The binder covered a mostly helical surface of a bacterial stress responsive alpha-beta barrel domain protein, where exposed valines and a proline lay among charged side chains, next to several strands.

Target sequence: MTGAGRTEEKLMLKHIVFIKFKKDATEAEIADMEKGLRALPSIIPEIKGFEFGRDVVRAERSYDFALVAAFADLDAMKRYQVHPSHVEVVGKVKKVAEGLLAVDFTY

Starting binder, 94 residues: GQKSRNYRKARRAAQRIYELALKAEEIDPEELAKNLFALIKQARKLLEKKDDGLDVIEAAIVAASDFIEDLEGFPKDVRREARRIRKNYKYYNV

A model of the two together, with the target as the first chain:
């Protein structure tokens, strides 16, 4: 059908990250991470969508924080992930995170 | 001070990694991998110094190692070494 008639269907990439914070992570450290994340869309042109926030339900199954980002494709996401400003944010995440989960899917 | 110098060195390493990633389509995969490994080795020398730049340096090493490992066109021994290096670090990539 459309796939057979096109050489390639242009799909985007959704990048979803959940963070569980360390028990001893401070509000100042978490806020610093958030400030870093907030700055990235204006710095990294590969970012096509970028939303994040703290969990508000606080159920037993809940993590503490989520990032939902969109990229044109996997190569764009790889460039985002090695971007110097993103690497700086990763350093801030390391200070507060005890665990991360990620799901990356095309849509 | 020394902390500021180490941070600036780490940021320059991350910038060089990014510049290589922008050119990935133009660089032979084997040469790209060698360049990224050189940057990783340079960054690892900075990790031997305990200062404020260590988290950024570690993040740069992780990013470069993941980049190398994910490119199937890279030589097998290079991808295997990237995987070995990567195993020493937790996932903090966002």
């Amino acid at each position: 059908m459309t796939g057979a008639g096109r050489t390639e269907e242009k799909l985007m990439l959704k990048h979803i990250v959940f963070i569980k914070f360390k028990k001893d992570a401070t509000e100042a450290e978490i806020a610093d991470m958030e400030k870093g994340l907030r700055a990235l869309p204006s710095i990294i042109p590969e970012i096509k969508g970028f939303e994040f926030g703290r969990d508000v339900v606080r159920a037993e199954r809940s993590y503490d924080f989520a990032l939902v980002a969109a990229f044109a494709d996997l190569d764009a996401m790889k460039r985002y992930q090695v971007h110097p400003s993103h690497v700086e944010v990763v350093g801030k995440v390391k200070k507060v995170a005890e665990g991360l989960l990620a799901v990356d899917f095309t849509y | 001070g020394q902390k500021s110098r180490n941070y600036r060195k780490a940021r320059r390493a991350a910038q060089r990694i990014y510049e290589l990633a922008l050119k990935a389509e133009e660089i032979d995969p084997e040469e790209l991998a060698k360049n990224l490994f050189a940057l990783i080795k340079q960054a690892r020398k900075l990790l031997e110094k305990k200062d404020d730049g260590l988290d950024v340096i570690e993040a740069a090493i992780v990013a470069a190692s993941d980049f190398i490992e994910d490119l199937e066109g890279f030589p097998k021994d290079v991808r295997r070494e990237a995987r070995r290096i990567r195993k020493n670090y937790k996932y903090y990539n966002v």

Binder helices 1 and 3 lay across the target from Lys78 to Lys94, and the binder's C-terminal loop reached target His15. All structures were computer models, and effects on binding were predicted from them rather than measured. Each step was compared with the baseline, the best design up to that point.

## Step 1: K50D/Y92P

K50D/Y92P was predicted to leave the complex essentially unchanged, and was not kept. Binder position 50 had no lasting target contact in either form. Pro92 touched target Leu100, whereas tyrosine had rested on Val93, Lys94 and Ala97, suggesting that the aromatic ring was dispensable.

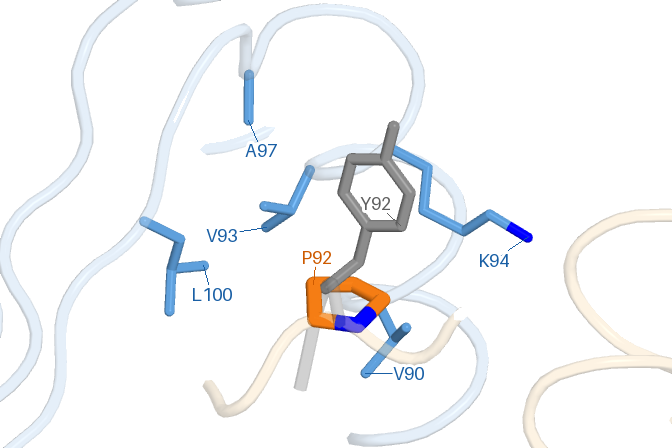
Y92P, old side chain gray and new orange, with target residues including Val93, Lys94 and Leu100 in blue. Each close-up shows one of several predicted models, with close polar atoms joined by dashes; the text counts only contacts that most of the models share.

## Step 2: R11N/Y18L

The computed verdict on R11N/Y18L was reduced binding, and the baseline stood. In helix 1, Arg11 had formed a salt bridge with target Glu88, and Tyr18 had covered target Arg79 and Val82 through Pro84. The variant could not be placed reliably, so loss of the charge or the ring remained only a plausible cause.

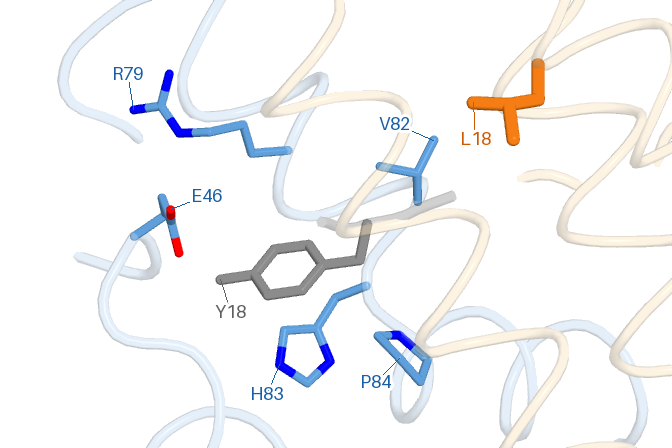
Y18L, laid onto the earlier pose, near target Arg79, His83 and Pro84.

## Step 3: Y92P/N93D

Predicted binding strength for Y92P/N93D seemed level with the baseline, which was retained. Pro92 only grazed target Leu100, and Asp93 exchanged asparagine's packing against target Gln81 for faint contact with Gln81, His86 and Val90. Neither original loop side chain appeared essential.

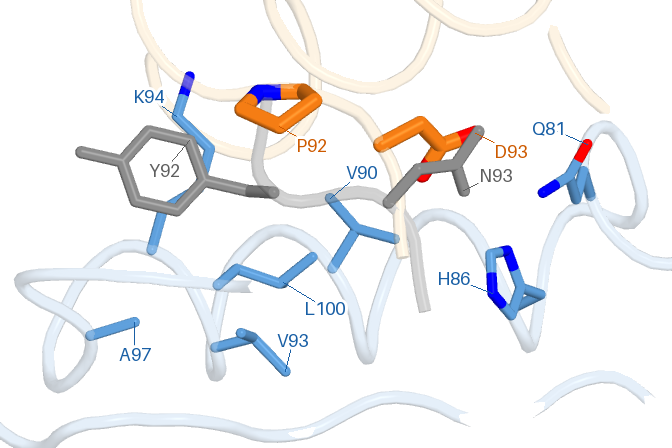
Y92P/N93D near target Gln81, His86, Val90 and Leu100.

## Step 4: A63Y/Y92F

Once A63Y/Y92F was made, the modelled interaction was about as strong as before, and neither change was kept. In helix 3, Tyr63 extended alanine's contact with target Val82 to Gln81, His86, Val87 and Val90. Phe92 met target Lys94, Ala97 and Leu100. Binder Asn93 and Val94 lost packing, possibly offsetting the broader coverage.

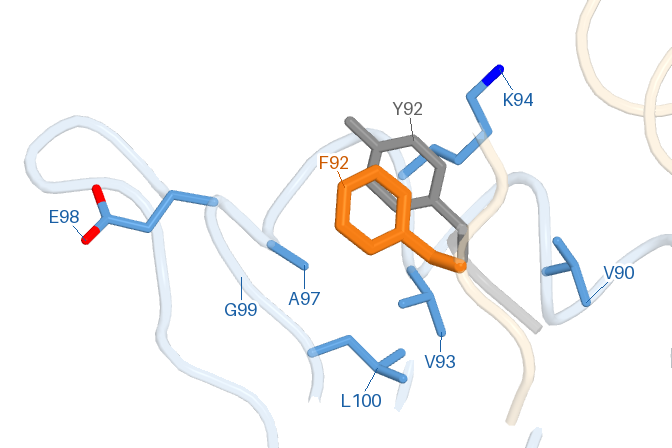
Y92F near target Lys94, Ala97 and Leu100.

## Step 5: I17V/Y91N

Tighter binding was computed for I17V/Y91N, which became the baseline. Like their predecessors, Val17 in helix 1 met target Val82 and loop residue Asn91 brushed target Leu100. Target His86 gained packing from binder Asn93 and a backbone hydrogen bond in place of packing from binder Val94, hinting at a better-seated tail.

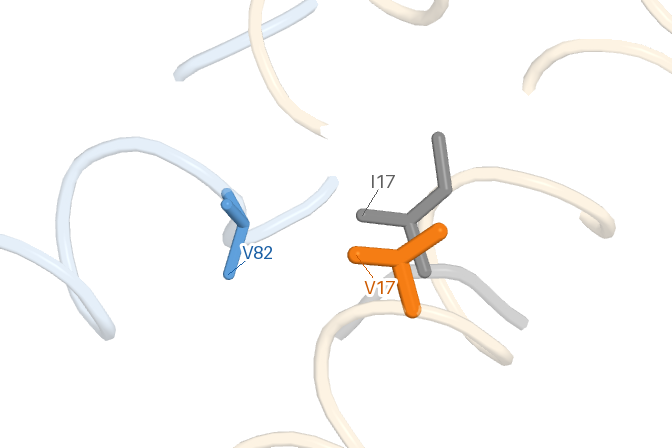
I17V beside target Val82.

## Step 6: D55N

For predicted binding, D55N was neutral, and Asp55 stayed. This helix 3 position still rested on target Gly91 and Lys94, while a hydrogen bond replaced the salt bridge to that lysine. An uncharged polar partner apparently sufficed.

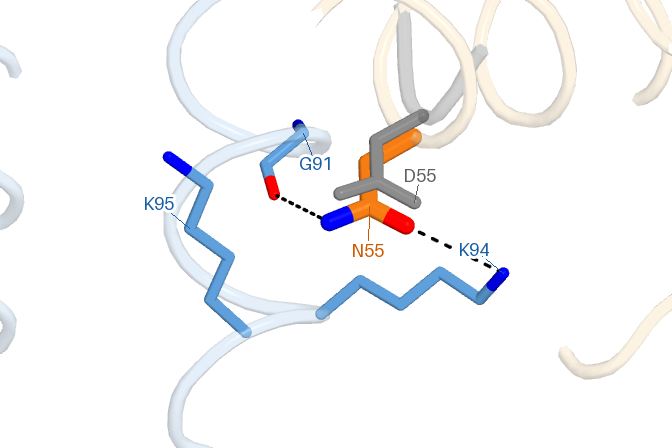
D55N near target Gly91, Lys94 and Lys95.

## Step 7: D55W

D55W was predicted to destabilize the complex and was dropped. Binder Trp55 lay against target Glu88 and Gly91 but no longer engaged Lys94. Together with step 6, this suggested a need for a small polar group able to pair with the lysine.

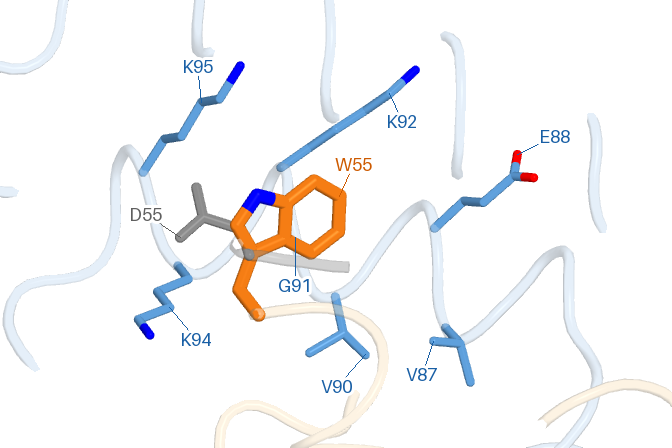
D55W near target Glu88, Gly91 and Lys94.

## Step 8: R11V/Y18T

The computed verdict on R11V/Y18T was sharply reduced binding, and the baseline held. Binder Val11 touched target Glu88 but lacked arginine's salt bridge to it and hydrogen bond to Ser85. Binder Thr18 hydrogen-bonded to the backbone of target Val82, but lost tyrosine's hydrogen bond to Glu46 and kept packing only against Pro84. As in step 2, shorter side chains probably could not span this surface.

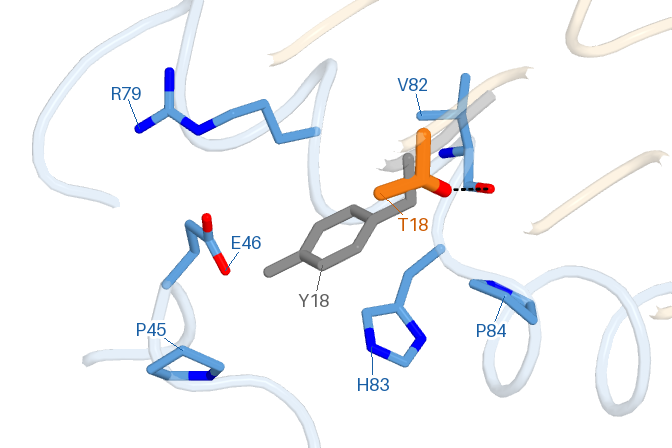
Y18T near target Glu46, Val82 and Pro84.

## Step 9: A21Q/L22M

Predicted binding strength for A21Q/L22M seemed lower than for the baseline, so the pair was set aside. Both helix 1 positions still touched target Arg79, and Gln21 also reached target Lys78. The contacts did not explain the decline.

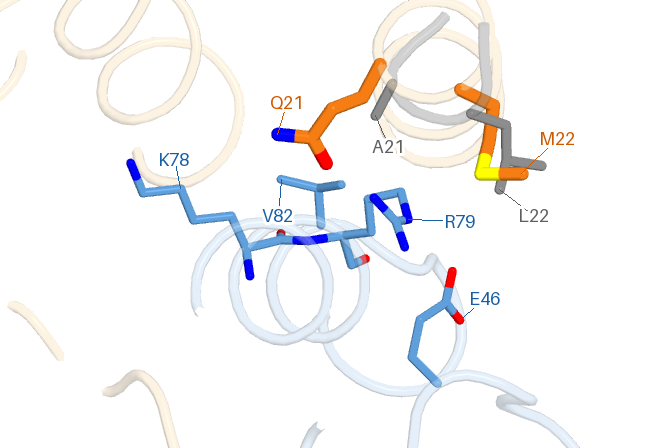
A21Q/L22M near target Lys78 and Arg79.

## Step 10: A14K

Once A14K was made, the modelled interaction was severely undermined, and alanine was retained. Ala14 in helix 1 had nestled against target Pro84 and Val87. The variant had no dependable placement, but a long, charged lysine probably could not fit this close, nonpolar site.

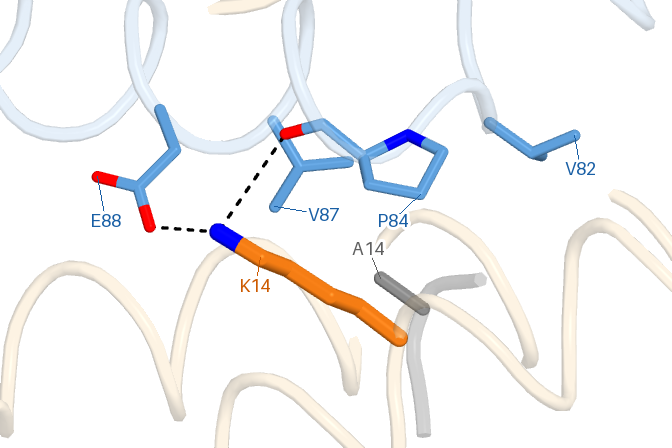
A14K near target Pro84 and Val87.

## Step 11: F67Y

Much tighter binding was computed for F67Y, which was carried forward. Phe67 in helix 3 had only skimmed target Val82, whereas tyrosine settled against both Val82 and Lys78. Its hydroxyl may have suited the polar surroundings of the lysine while the ring covered the valine, although no new hydrogen bond appeared.

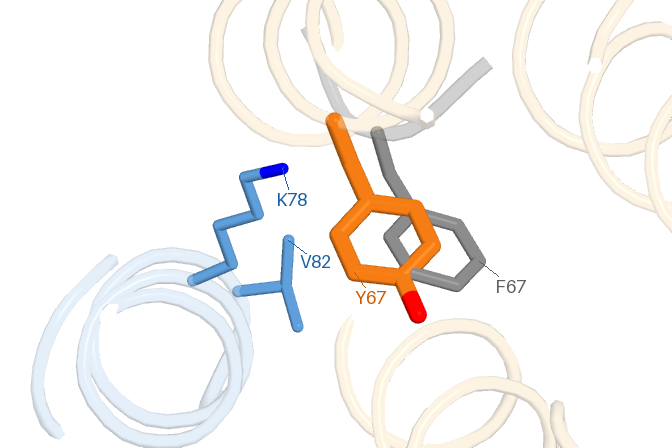
F67Y beside target Lys78 and Val82.

## Step 12: A14G/A63K

For predicted binding, A14G/A63K was strongly detrimental, and it was discarded. Lacking alanine's methyl group, binder Gly14 lost target Val87 and only grazed Val82 and Pro84. Binder Lys63 met target Gln81 and Val82, while binder Asp70 left target Lys78. Lost packing at position 14, a charge beside the valine, or both could have been responsible.

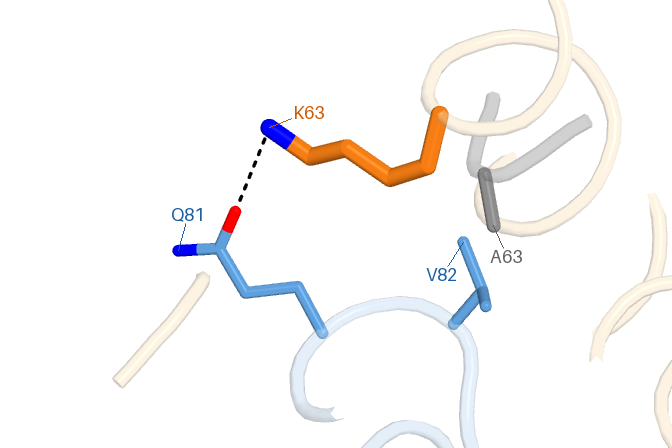
A63K near target Gln81 and Val82, with the old binder laid onto the new pose.

## Step 13: R44L

R44L was predicted to leave the complex about as stable as before, and was not adopted. Neither side chain at this helix 2 position kept contact with the target, which likely explained the indifference.

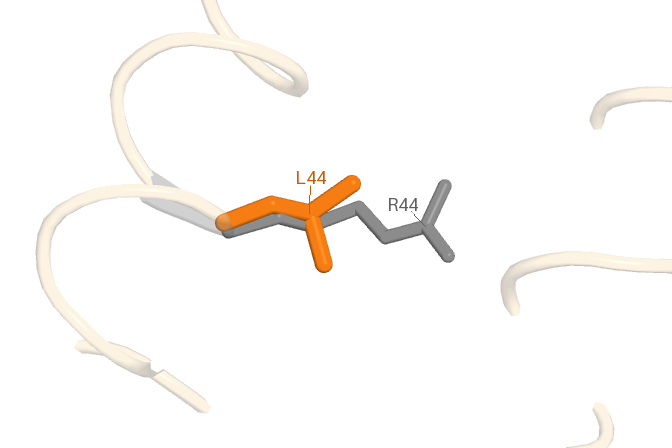
R44L, with no target residue close enough to draw.

## Step 14: N91Y

The computed verdict on N91Y was greatly reduced binding, so Asn91 stayed. Restoring tyrosine exchanged a glancing contact with target Leu100 for one with Gln81, and binder Tyr92 lost its packing against Leu100. This isolated reversal suggested that asparagine had contributed in step 5, perhaps by shaping the loop.

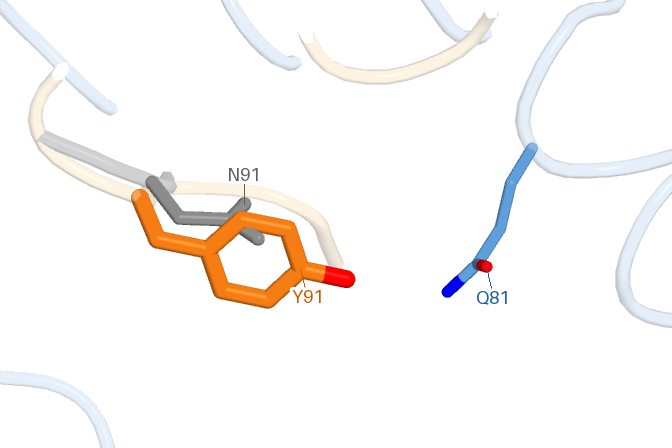
N91Y near target Gln81.

## Step 15: A63Q/L71Y

Predicted binding strength for A63Q/L71Y seemed higher than for the baseline, which it replaced. Binder Gln63 hydrogen-bonded to the backbone of target Gln81 and leaned on Val87, whereas loop position 71 still only brushed target Lys78. Binder Asp55 and Val56 gained packing, although binder Glu58 lost its salt bridge to target Lys94. Glutamine's neutral amide offered a plausible explanation, but neither change was tested alone.

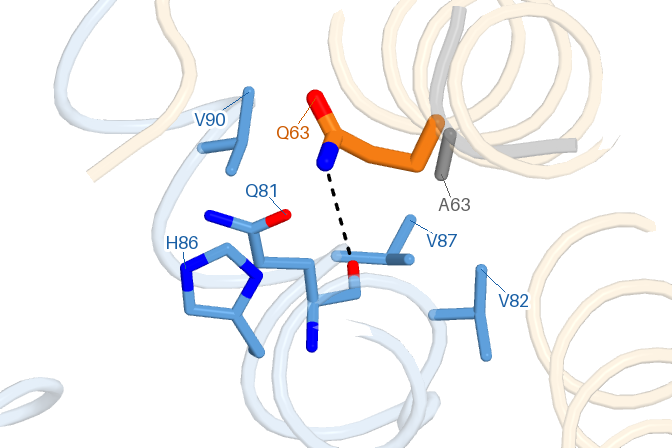
A63Q near target Gln81, Val82 and Val87.

## Step 16: Y92R/V94S

Once Y92R/V94S was made, the modelled interaction was undermined, and the pair was rejected. Neither new residue stayed in contact with the target. Binder Tyr92 had covered target Val93, Lys94, Ala97 and Leu100, while binder Val94 had touched target Val93 and made backbone hydrogen bonds to His15 and Tyr80. Because nonpolar replacements at position 92 had been tolerated, the added polarity may have released the tail.

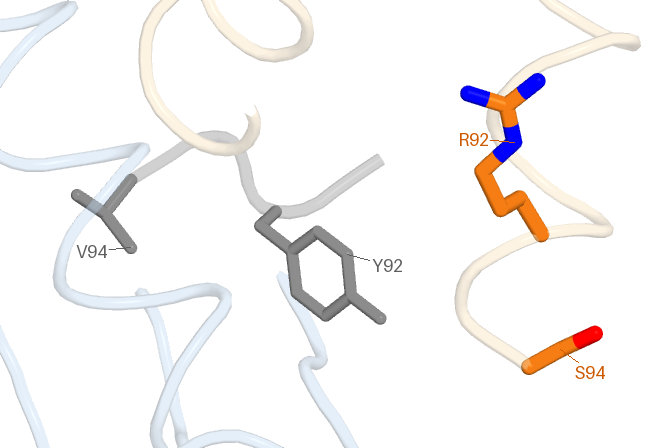
Y92R/V94S, with the old binder laid onto the new pose and no target residue close enough to draw.

## What the target favored

The best design came from step 15 and carried I17V/A63Q/F67Y/L71Y/Y91N. Its predicted binding was far better than that of the starting binder.

Final sequence: GQKSRNYRKARRAAQRVYELALKAEEIDPEELAKNLFALIKQARKLLEKKDDGLDVIEAAIVQASDYIEDYEGFPKDVRREARRIRKNYKNYNV

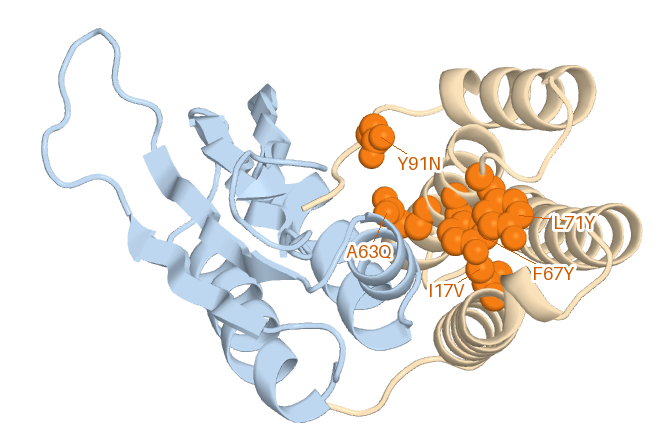
The final complex, target pale blue and binder pale orange, with side chains that differ from the start as orange spheres.

On binder helix 1, the predictions favored small, nonpolar Ala14 against target Pro84 and Val87, flanked by Arg11 pairing with target Glu88 and Tyr18 spanning target Glu46 and Pro84. On helix 3, they favored Tyr67 over target Lys78 and Val82, aspartate or asparagine at position 55 facing target Lys94, and Gln63, introduced with loop residue Tyr71, reaching the backbone of target Gln81. In the tail, they favored Asn91 and nonpolar residues at positions 92 and 94.

The predictions argued against lysine at binder position 14, tryptophan at 55 and tyrosine at 91. Among changes tested only in pairs, they disfavored shortening positions 11 and 18, A14G/A63K, A21Q/L22M, and polar replacements at 92 and 94.